The target was the Rep endonuclease domain of replication-associated protein A from Wheat dwarf virus.

Target sequence: RVYSKYLFLTYPECTLEPQYALDSLRTLLNKYEPLYIAAVRELHEDGSPHLHVLVQNKLRASITNPNALNLRMDTSPFSIFHPNIQAAKDCNQVRDYITKEVDSDVNTAEWGTF

Starting antibody Fv, numbered sequentially along each chain: VH: QVQLQESGPGLVKPSETLSLTCTVSGFSPSDYNVHWVRQAPGKGLEWLGVIWRSGSTEYNTPFTSRLTISVDTSKNQFSLKLSSVTAADTAVYYCARFYHMPFDHWGQGTLVTVSS VL: EIVLTQSPDFQSVTPKEKVTITCRASQSASLYLHWYQQKPDQSPKLLIKHVIFLESGIPSRFSGSGSGTDFTLTINSLEAEDAATYYCQQAEELPLTFGQGTKLEIK

Co-folded model of the target and the binder:
């Protein structure tokens, strides 16, 4: 359960392209009027892929359904990626955390104004 | 430039096998999913099936016993075979590239008429 | 299977008017609802992906909205070249399905 303008999402074992995830979340969160989204795909130290997303909305998001922000991949079968959904306590720290380990532009996407 | 082009016989006899080829350029067949969609004259669009990037296939339920979709990556070609055709299989057949969940590029389509 | 029902089936419209086409899904399509334009004797062309995102090269007079089961395609100032049949399509689940189509004609 999350009640915040600011969201930090983590999709474990997720290889989705960041721009696709960003665009999908703009649609899913449209009613909260997103202002900024950063999506970063990275490999964990154990080699597992992760997708991290920071969202800043104009309106407070009210997320009570844990599956509200699930995303799909366009492969067989349509894989479902379920995120851990958290309120971002410090958006600067979250953004710095998720962008620090980016190894190429293909692994990050940003939209809006931070 | 992404392009898809369907080809094959325009006329097929009832009970025979409809065989089509989709030749692609501007992308690698191993990197993208290609689906087949058809449209009976004056009617809407009907999804037939897909061959995924992994090489596995999925067919719409009415076609599971008659449809075969394949790919030859060395020739940049996808193939569709539909066996035991009837007049109800008369349609324009499209191949379309599936990318991030929509069909972002379509072939021109090829009309196949099933008639004696 | 998700059934998509479009409304209206047909509309005759005057240039410069605002046109609204609706697509109702029998169950949630989430964000995986797309719109295509098909002109006579042509293949479908992607207009809008993921409910609201305009495909590259599509004029800004087109827009999409909606969520869950109810989706809308809007043409804010109709041009004569917009005469076509419009289809919604869902990719929430297999089989992929299309709406029955909405044909727009110019008066």
């Amino acid at each position: 359960r999350v009640y915040s303008k600011y969201l930090f999402l983590t999709y474990p074992e997720c290889t989705l392209e960041p721009q696709y995830a960003l665009d999908s979340l703009r649609t899913l969160l449209n009613k909260y009027e997103p202002l900024y989204i950063a999506a970063v795909r990275e490999l964990h130290e154990d080699g597992s892929p992760h997708l991290h997303v920071l969202v800043q909305n104009k309106l407070r998001a009210s997320i009570t359904n844990p599956n509200a922000l699930n995303l799909r991949m366009d492969t067989s079968p349509f894989s479902i990626f379920h995120p851990n959904i958290q309120a971002a306590k410090d958006c600067n720290q979250v953004r710095d955390y998720i962008t620090k380990e980016v190894d190429s532009d293909v692994n990050t996407a940003e939209w809006g104004t931070f | 430039q992404v392009q898809l082009q369907e080809s094959g016989p325009g006329l097929v006899k009832p009970s025979e096998t409809l065989s089509l080829t989709c030749t692609v350029s501007g992308f690698s067949p191993s990197d993208y999913n290609v689906h087949w969609v058809r449209q009976a004259p004056g009617k809407g669009l009907e999804w037939l099936g897909v061959i995924w990037r992994s090489g596995s296939t999925e067919y719409n339920t009415p076609f599971t016993s008659r449809l075969t979709i394949s790919v030859d990556t060395s020739k940049n070609q996808f193939s569709l075979k539909l066996s035991s055709v009837t007049a109800a299989d008369t349609a324009v057949y499209y191949c379309a590239r599936f990318y991030h969940m929509p069909f972002d590029h379509w072939g021109q389509g090829t009309l196949v008429t099933v008639s004696s | 299977e998700i059934v998509l029902t479009q409304s209206p089936d047909f509309q005759s419209v005057t240039p410069k008017e605002k046109v609204t086409i609706t697509c109702r899904a029998s169950q949630s399509a989430s964000l995986y609802l797309h719109w295509y334009q098909q002109k006579p004797d042509q293949s479908p062309k992607l207009l809008i992906k993921h409910v609201i995102f305009l495909e590259s090269g599509i004029p800004s007079r087109f827009s999409g909205s909606g969520s869950g089961t109810d989706f809308t395609l809007t043409i804010n100032s109709l041009e004569a070249e917009d005469a076509a049949t419009y289809y919604c399509q869902q990719a929430e689940e297999l089989p992929l399905t299309f709406g029955q189509g909405t044909k727009l004609e110019i008066k």

All structures, and all judgements of whether binding rose, fell or held, were computed rather than measured.

## Step 1: heavy-chain M101F

Heavy-chain M101, in CDR-H3, lay against target Y20, D74 and F78. M101F was predicted to be neutral for binding and was not kept. The ring also reached target R72 and M73, but light-chain Y32 lost its hydrogen bond to the R72 backbone, possibly offsetting the added packing.

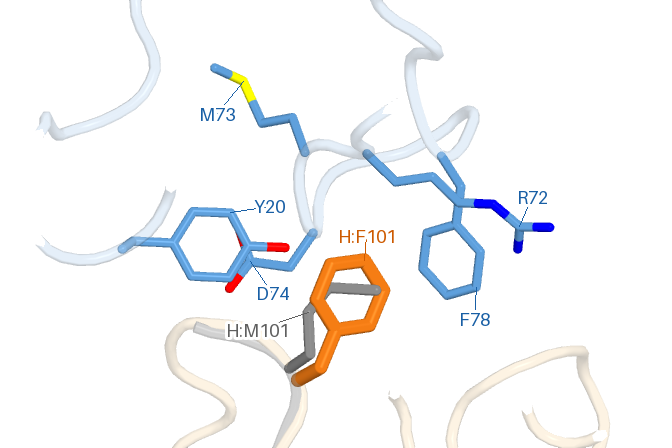
Heavy-chain M101F, with the old side chain gray, the new one orange, and target Y20, R72, M73, D74 and F78 blue. Dashes in these pictures mark polar contacts in a single prediction; the discussion ignores those that don't recur across predictions.

## Step 2: heavy-chain F98K, light-chain Y32M/E93F

Heavy-chain F98 rested on target D74 and F78. Light-chain Y32 lay against target R72 and hydrogen-bonded to its backbone, while light-chain E93 grazed F78. With F98K and Y32M/E93F, predicted affinity fell far below that of the parent sequence, the best design so far, which was retained. No reliable complex emerged. Placing a charge beside target F78 may have been costly, but no mutation was isolated.

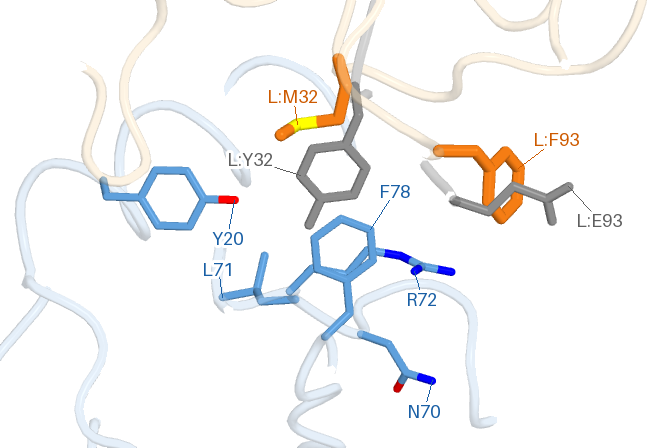
Light-chain Y32M/E93F with target Y20, N70, L71, R72 and F78.

## Step 3: heavy-chain E58D

E58D shortened a CDR-H2 side chain that had no stable contact with the target. Binding was presumably enhanced, according to the prediction, and the mutation entered the parent sequence. The aspartate hydrogen-bonded to target S76. Since the charge was unchanged, the shorter, less flexible side chain probably positioned its carboxylate better.

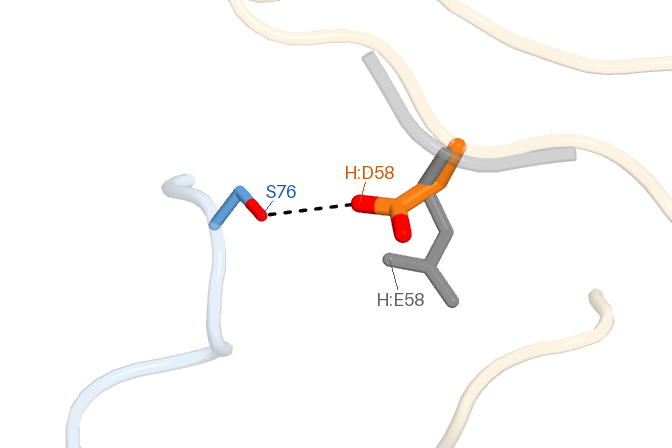
Heavy-chain E58D with target S76.

## Step 4: heavy-chain W52Y/D58T, light-chain L31F

Heavy-chain W52 covered target T75, S76 and F78 and, like heavy-chain D58, hydrogen-bonded to S76. Light-chain L31 met the target helix at S24, T27 and L28. Together, W52Y/D58T and L31F amounted to a large downgrade in predicted binding and were discarded. The phenylalanine preserved the helix contacts, but the tyrosine only packed against S76 and the threonine made no lasting contact. Hydrogen bonds to target R72 and D74 were also lost or rearranged. A looser hold on this loop was a plausible cause.

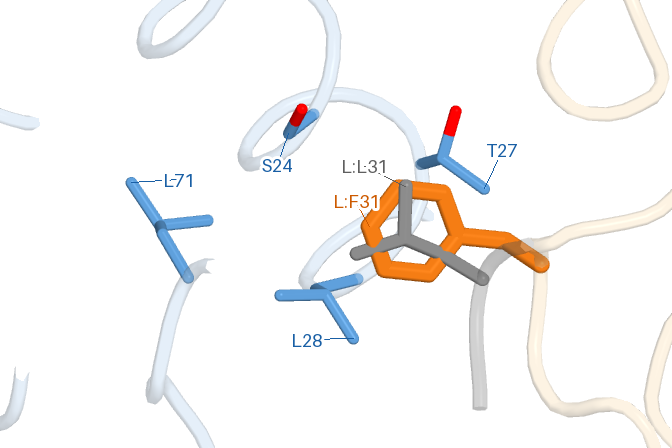
Light-chain L31F with target S24, T27, L28 and L71.

## Step 5: heavy-chain Y99L

Y99L replaced a CDR-H3 tyrosine that hydrogen-bonded to target E17. Computed affinity declined steeply, and the parent sequence stood. The antibody could not be placed with confidence, although leucine's lack of a hydroxyl to donate to E17 suggested a reason.

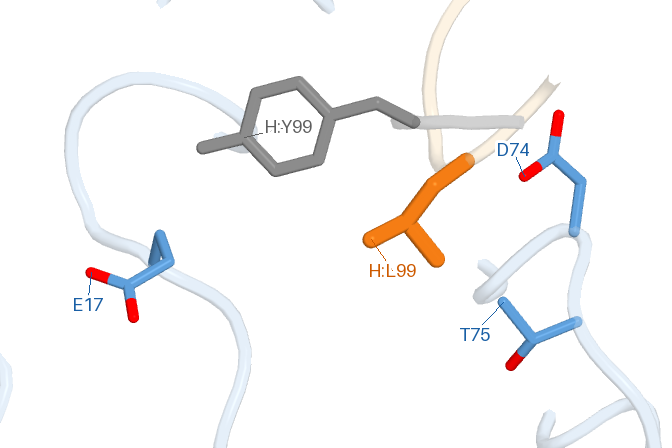
Heavy-chain Y99L with target E17, D74 and T75.

## Step 6: heavy-chain F98Y

F98Y added a hydroxyl to the CDR-H3 ring lying against target D74 and F78. With it applied, binding was expected to be greatly reduced, and phenylalanine stayed. The binding geometry was uncertain, but the site may have lacked room or a partner for a polar group.

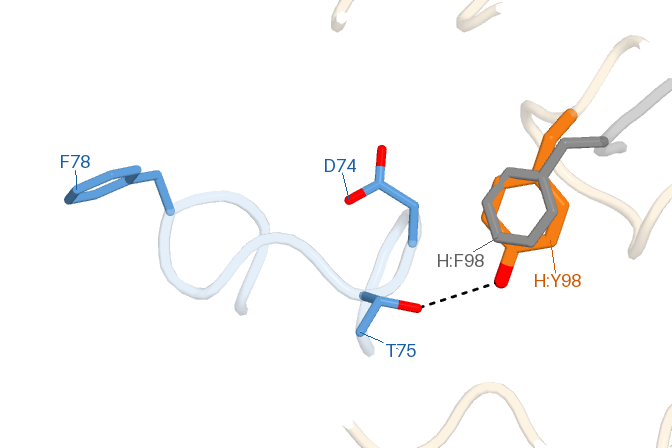
Heavy-chain F98Y with target D74, T75 and F78.

## Step 7: heavy-chain M101H

In the current parent sequence, heavy-chain M101 contacted target Y20, R72, D74 and F78. M101H represented a severe setback for modelled binding and was dropped. No dependable structure resulted. A polar imidazole perhaps suited the target's aromatic rings less well than methionine or phenylalanine did.

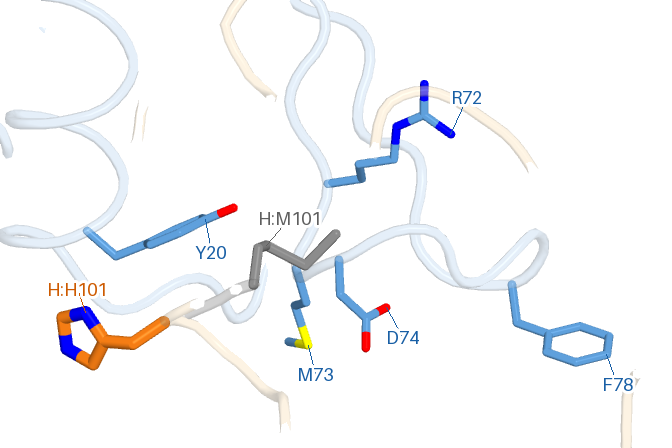
Heavy-chain M101H with target Y20, R72, M73, D74 and F78.

## Step 8: heavy-chain W52F/H100L/M101W

This step altered the tryptophan over target S76, the methionine beside target F78, and heavy-chain H100, which touched target Y20 and hydrogen-bonded to E17 and, through its own backbone, D74. Predicted affinity was far lower, leaving the parent sequence unchanged. The complex could not be modelled reliably. Lost side-chain hydrogen bonds or crowding by the new tryptophan could have contributed.

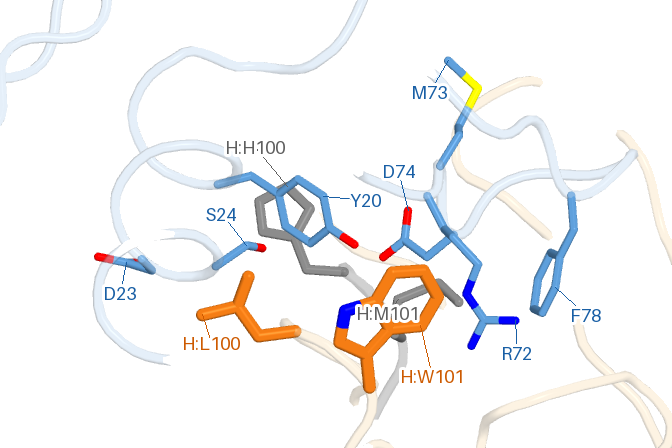
Heavy-chain H100L/M101W with target residues including Y20, R72, D74 and F78.

## Step 9: heavy-chain M101F

M101F again replaced the methionine contacting target Y20, R72, D74 and F78, now with heavy-chain D58 present. In this background, computed binding was probably reduced, and the mutation was not adopted. The ring again reached target M73, while heavy-chain S56 and the light-chain A91 backbone gained hydrogen bonds to target S76 and R72, respectively. Loss of the bond between heavy-chain Y99 and target E17 may have outweighed these gains.

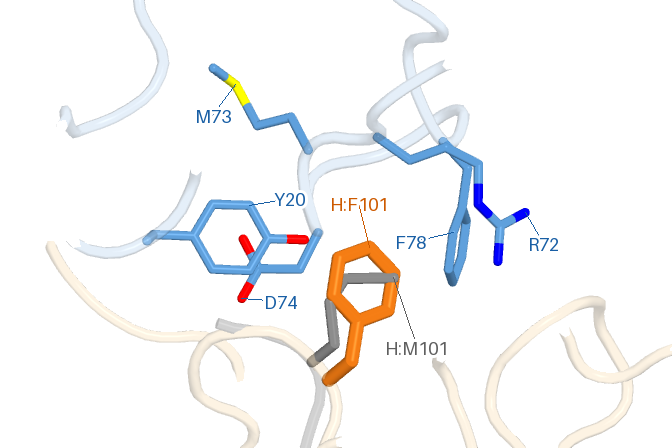
Heavy-chain M101F with target Y20, R72, M73, D74 and F78.

## Step 10: light-chain I52N

Light-chain I52, in CDR-L2, only brushed target R26, T27 and N30. I52N was a predicted downgrade to binding and was set aside. Asparagine merely grazed T27, and light-chain L31, H50 and V51 lost their contacts with that residue. Isoleucine may therefore have helped seat its neighbours against the helix.

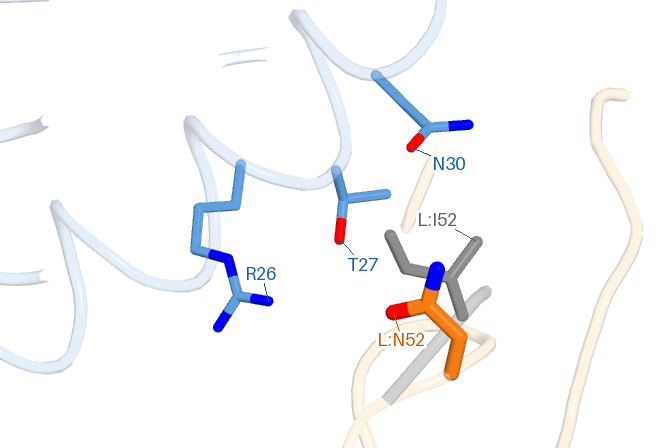
Light-chain I52N with target R26, T27 and N30.

## Step 11: light-chain Y32E

Y32E replaced the CDR-L1 tyrosine that lay along target R72 and bonded to its backbone. Modelled affinity dropped sharply, so the parent sequence was kept. No convincing arrangement of the complex was found. A complementary charge apparently could not substitute for an aromatic face against the arginine.

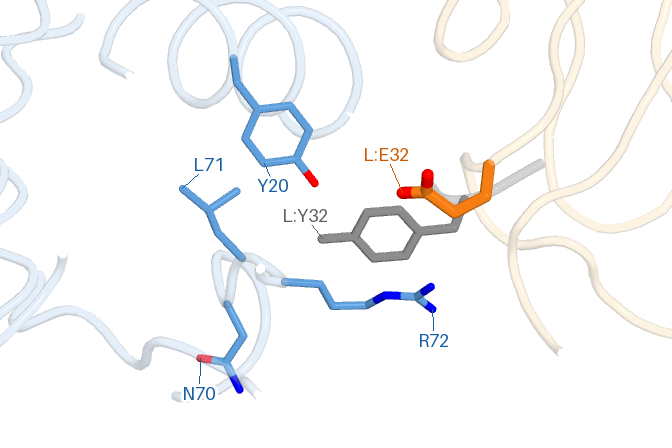
Light-chain Y32E with target Y20, N70, L71 and R72.

## Step 12: light-chain I52S

I52S put a small polar residue where isoleucine had skimmed target R26, T27 and N30. With serine present, predicted binding was greatly weakened, and isoleucine remained. Serine only brushed T27. Elsewhere, heavy-chain M101 lost target R72, while heavy-chain Y99 and H100 gained packing against target E17. These shifts did not explain so large a loss.

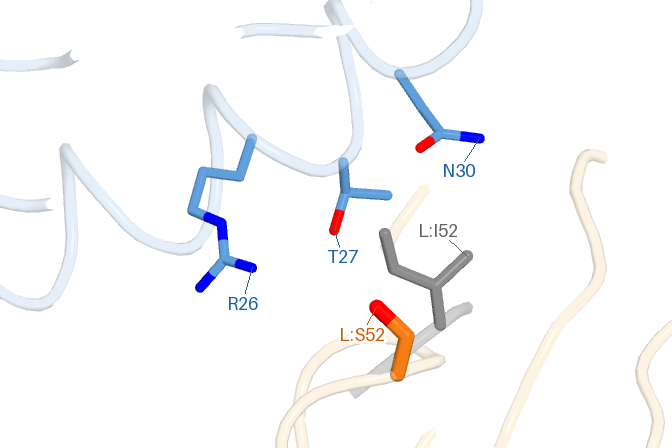
Light-chain I52S with target R26, T27 and N30.

## Step 13: heavy-chain Y99R/M101F, light-chain A91S

Heavy-chain Y99 bonded to target E17, heavy-chain M101 contacted the target patch around Y20 and F78, and light-chain A91 lightly touched F78. Y99R/M101F with A91S constituted a major downgrade in computed binding and was not pursued. The binding mode was unresolved. Removing the tyrosine was a plausible cause, given step 5, but the effects could not be separated.

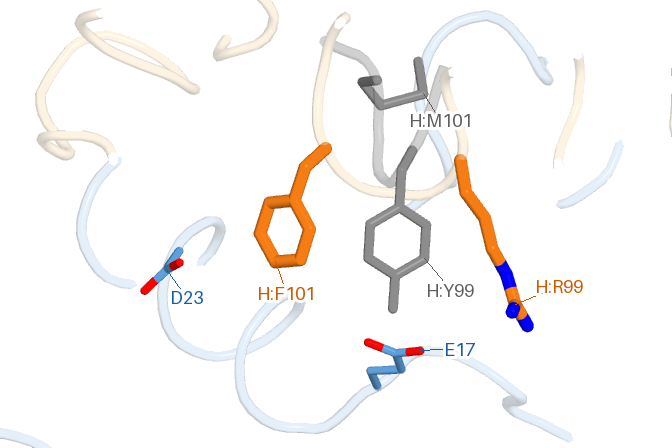
Heavy-chain Y99R/M101F with target E17 and D23, the old antibody superimposed on the new pose.

## Step 14: light-chain F53H

Light-chain F53, in CDR-L2, leaned on target D23 and R26. F53H improved predicted affinity over the parent sequence and was carried forward. Histidine preserved that packing and added hydrogen bonds to the D23 backbone and target T27, while heavy-chain H100 gained packing against target E17. A polar ring probably suited this polar stretch of helix better than a phenyl ring.

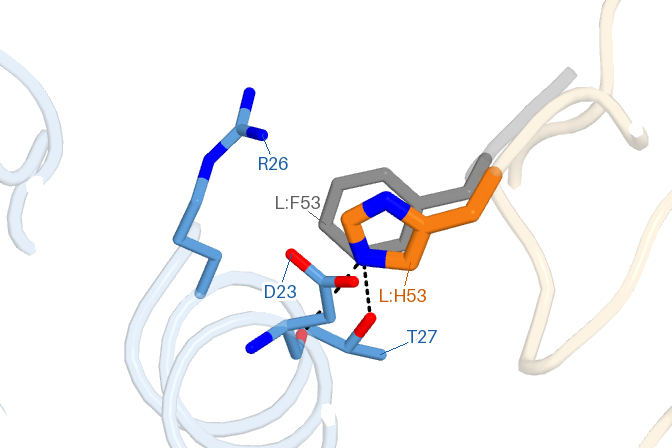
Light-chain F53H with target D23, R26 and T27.

## Step 15: heavy-chain M101F, light-chain L31I/H53V

Heavy-chain M101 now touched target R72, D74 and F78. Light-chain L31 met target S24, T27 and L28, and light-chain H53 engaged D23, R26 and T27. With M101F and L31I/H53V applied, modelled binding was enhanced, and all three entered the parent sequence.

Phenylalanine added target Y20 and M73, and isoleucine kept leucine's contacts. Valine retained only packing against D23, but light-chain K49, in the framework, formed a salt bridge with that aspartate, and light-chain I52 settled against R26. Light-chain Y32 lost its hydrogen bond to target R72. The smaller valine may have let its neighbours approach the helix, although the gain could be assigned only to the combination.

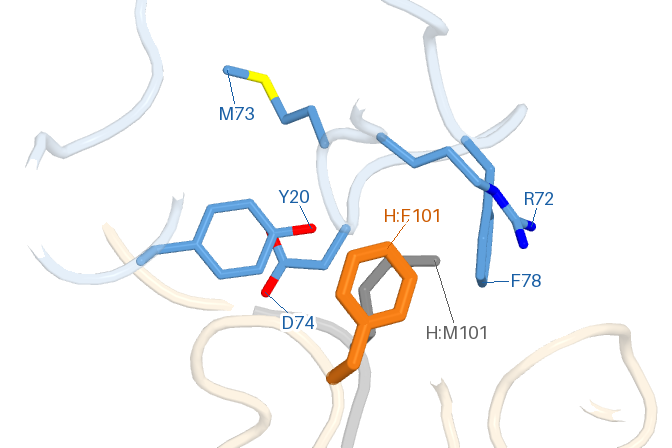
Heavy-chain M101F with target Y20, R72, M73, D74 and F78.

## Step 16: heavy-chain Y99L

Heavy-chain Y99 now both packed against and hydrogen-bonded to target E17. Y99L was a downgrade in predicted binding and was not retained. Leucine contacted target M73 instead, and heavy-chain W52 lost its packing against target T75, S76 and F78. New contacts from heavy-chain N33 and H100 apparently did not compensate, suggesting that the E17 bond helped orient the heavy chain.

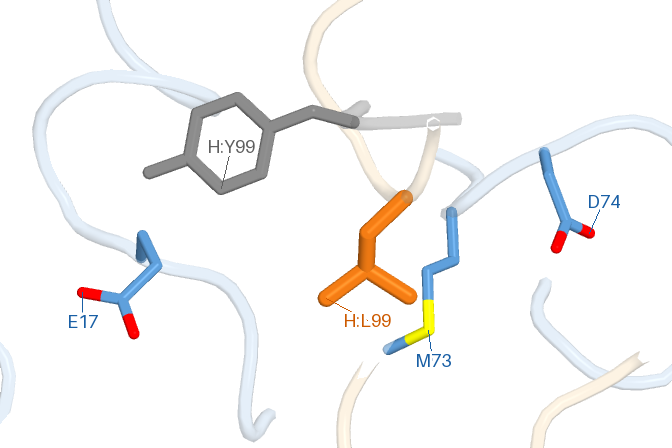
Heavy-chain Y99L with target E17, M73 and D74.

## The resulting design

The best design came from step 15. It carried heavy-chain E58D/M101F and light-chain L31I/F53V, had a confidently modelled interface, and was predicted to bind far better than the starting antibody.

Final sequence: VH: QVQLQESGPGLVKPSETLSLTCTVSGFSPSDYNVHWVRQAPGKGLEWLGVIWRSGSTDYNTPFTSRLTISVDTSKNQFSLKLSSVTAADTAVYYCARFYHFPFDHWGQGTLVTVSS VL: EIVLTQSPDFQSVTPKEKVTITCRASQSASIYLHWYQQKPDQSPKLLIKHVIVLESGIPSRFSGSGSGTDFTLTINSLEAEDAATYYCQQAEELPLTFGQGTKLEIK

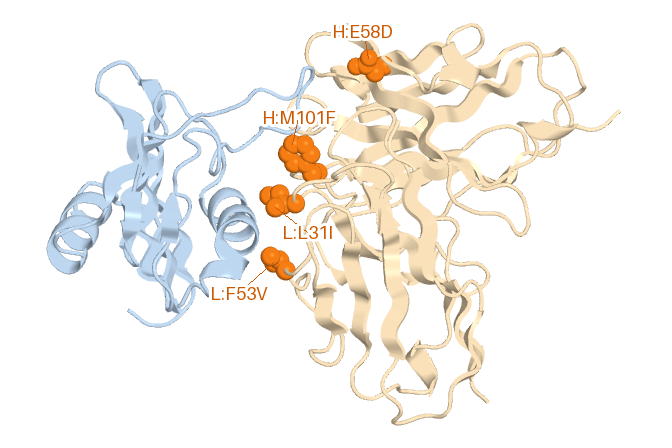
The final complex, with the target pale blue, the antibody pale orange, and side chains differing from the start as orange spheres.

Around the target loop from R72 to F78, the predictions favored keeping the aromatic heavy-chain W52 and F98 and light-chain Y32, with a short acidic residue at heavy-chain position 58. Heavy-chain Y99 and H100 supplied hydrogen bonds to target E17, and light-chain E92 paired with target R72. Heavy-chain position 101 suited a hydrophobic side chain, though phenylalanine featured in a gain only alongside other mutations.

Along the target helix, they favored aliphatic residues at light-chain positions 31 and 52. Light-chain position 53 suited either a hydrogen-bonding histidine or, in the final combination, a compact valine, with light-chain K49 reaching target D23. They disfavored polar replacements at heavy-chain 98 and 101 or light-chain 52, glutamate at light-chain 32, and loss of the tyrosine at heavy-chain 99.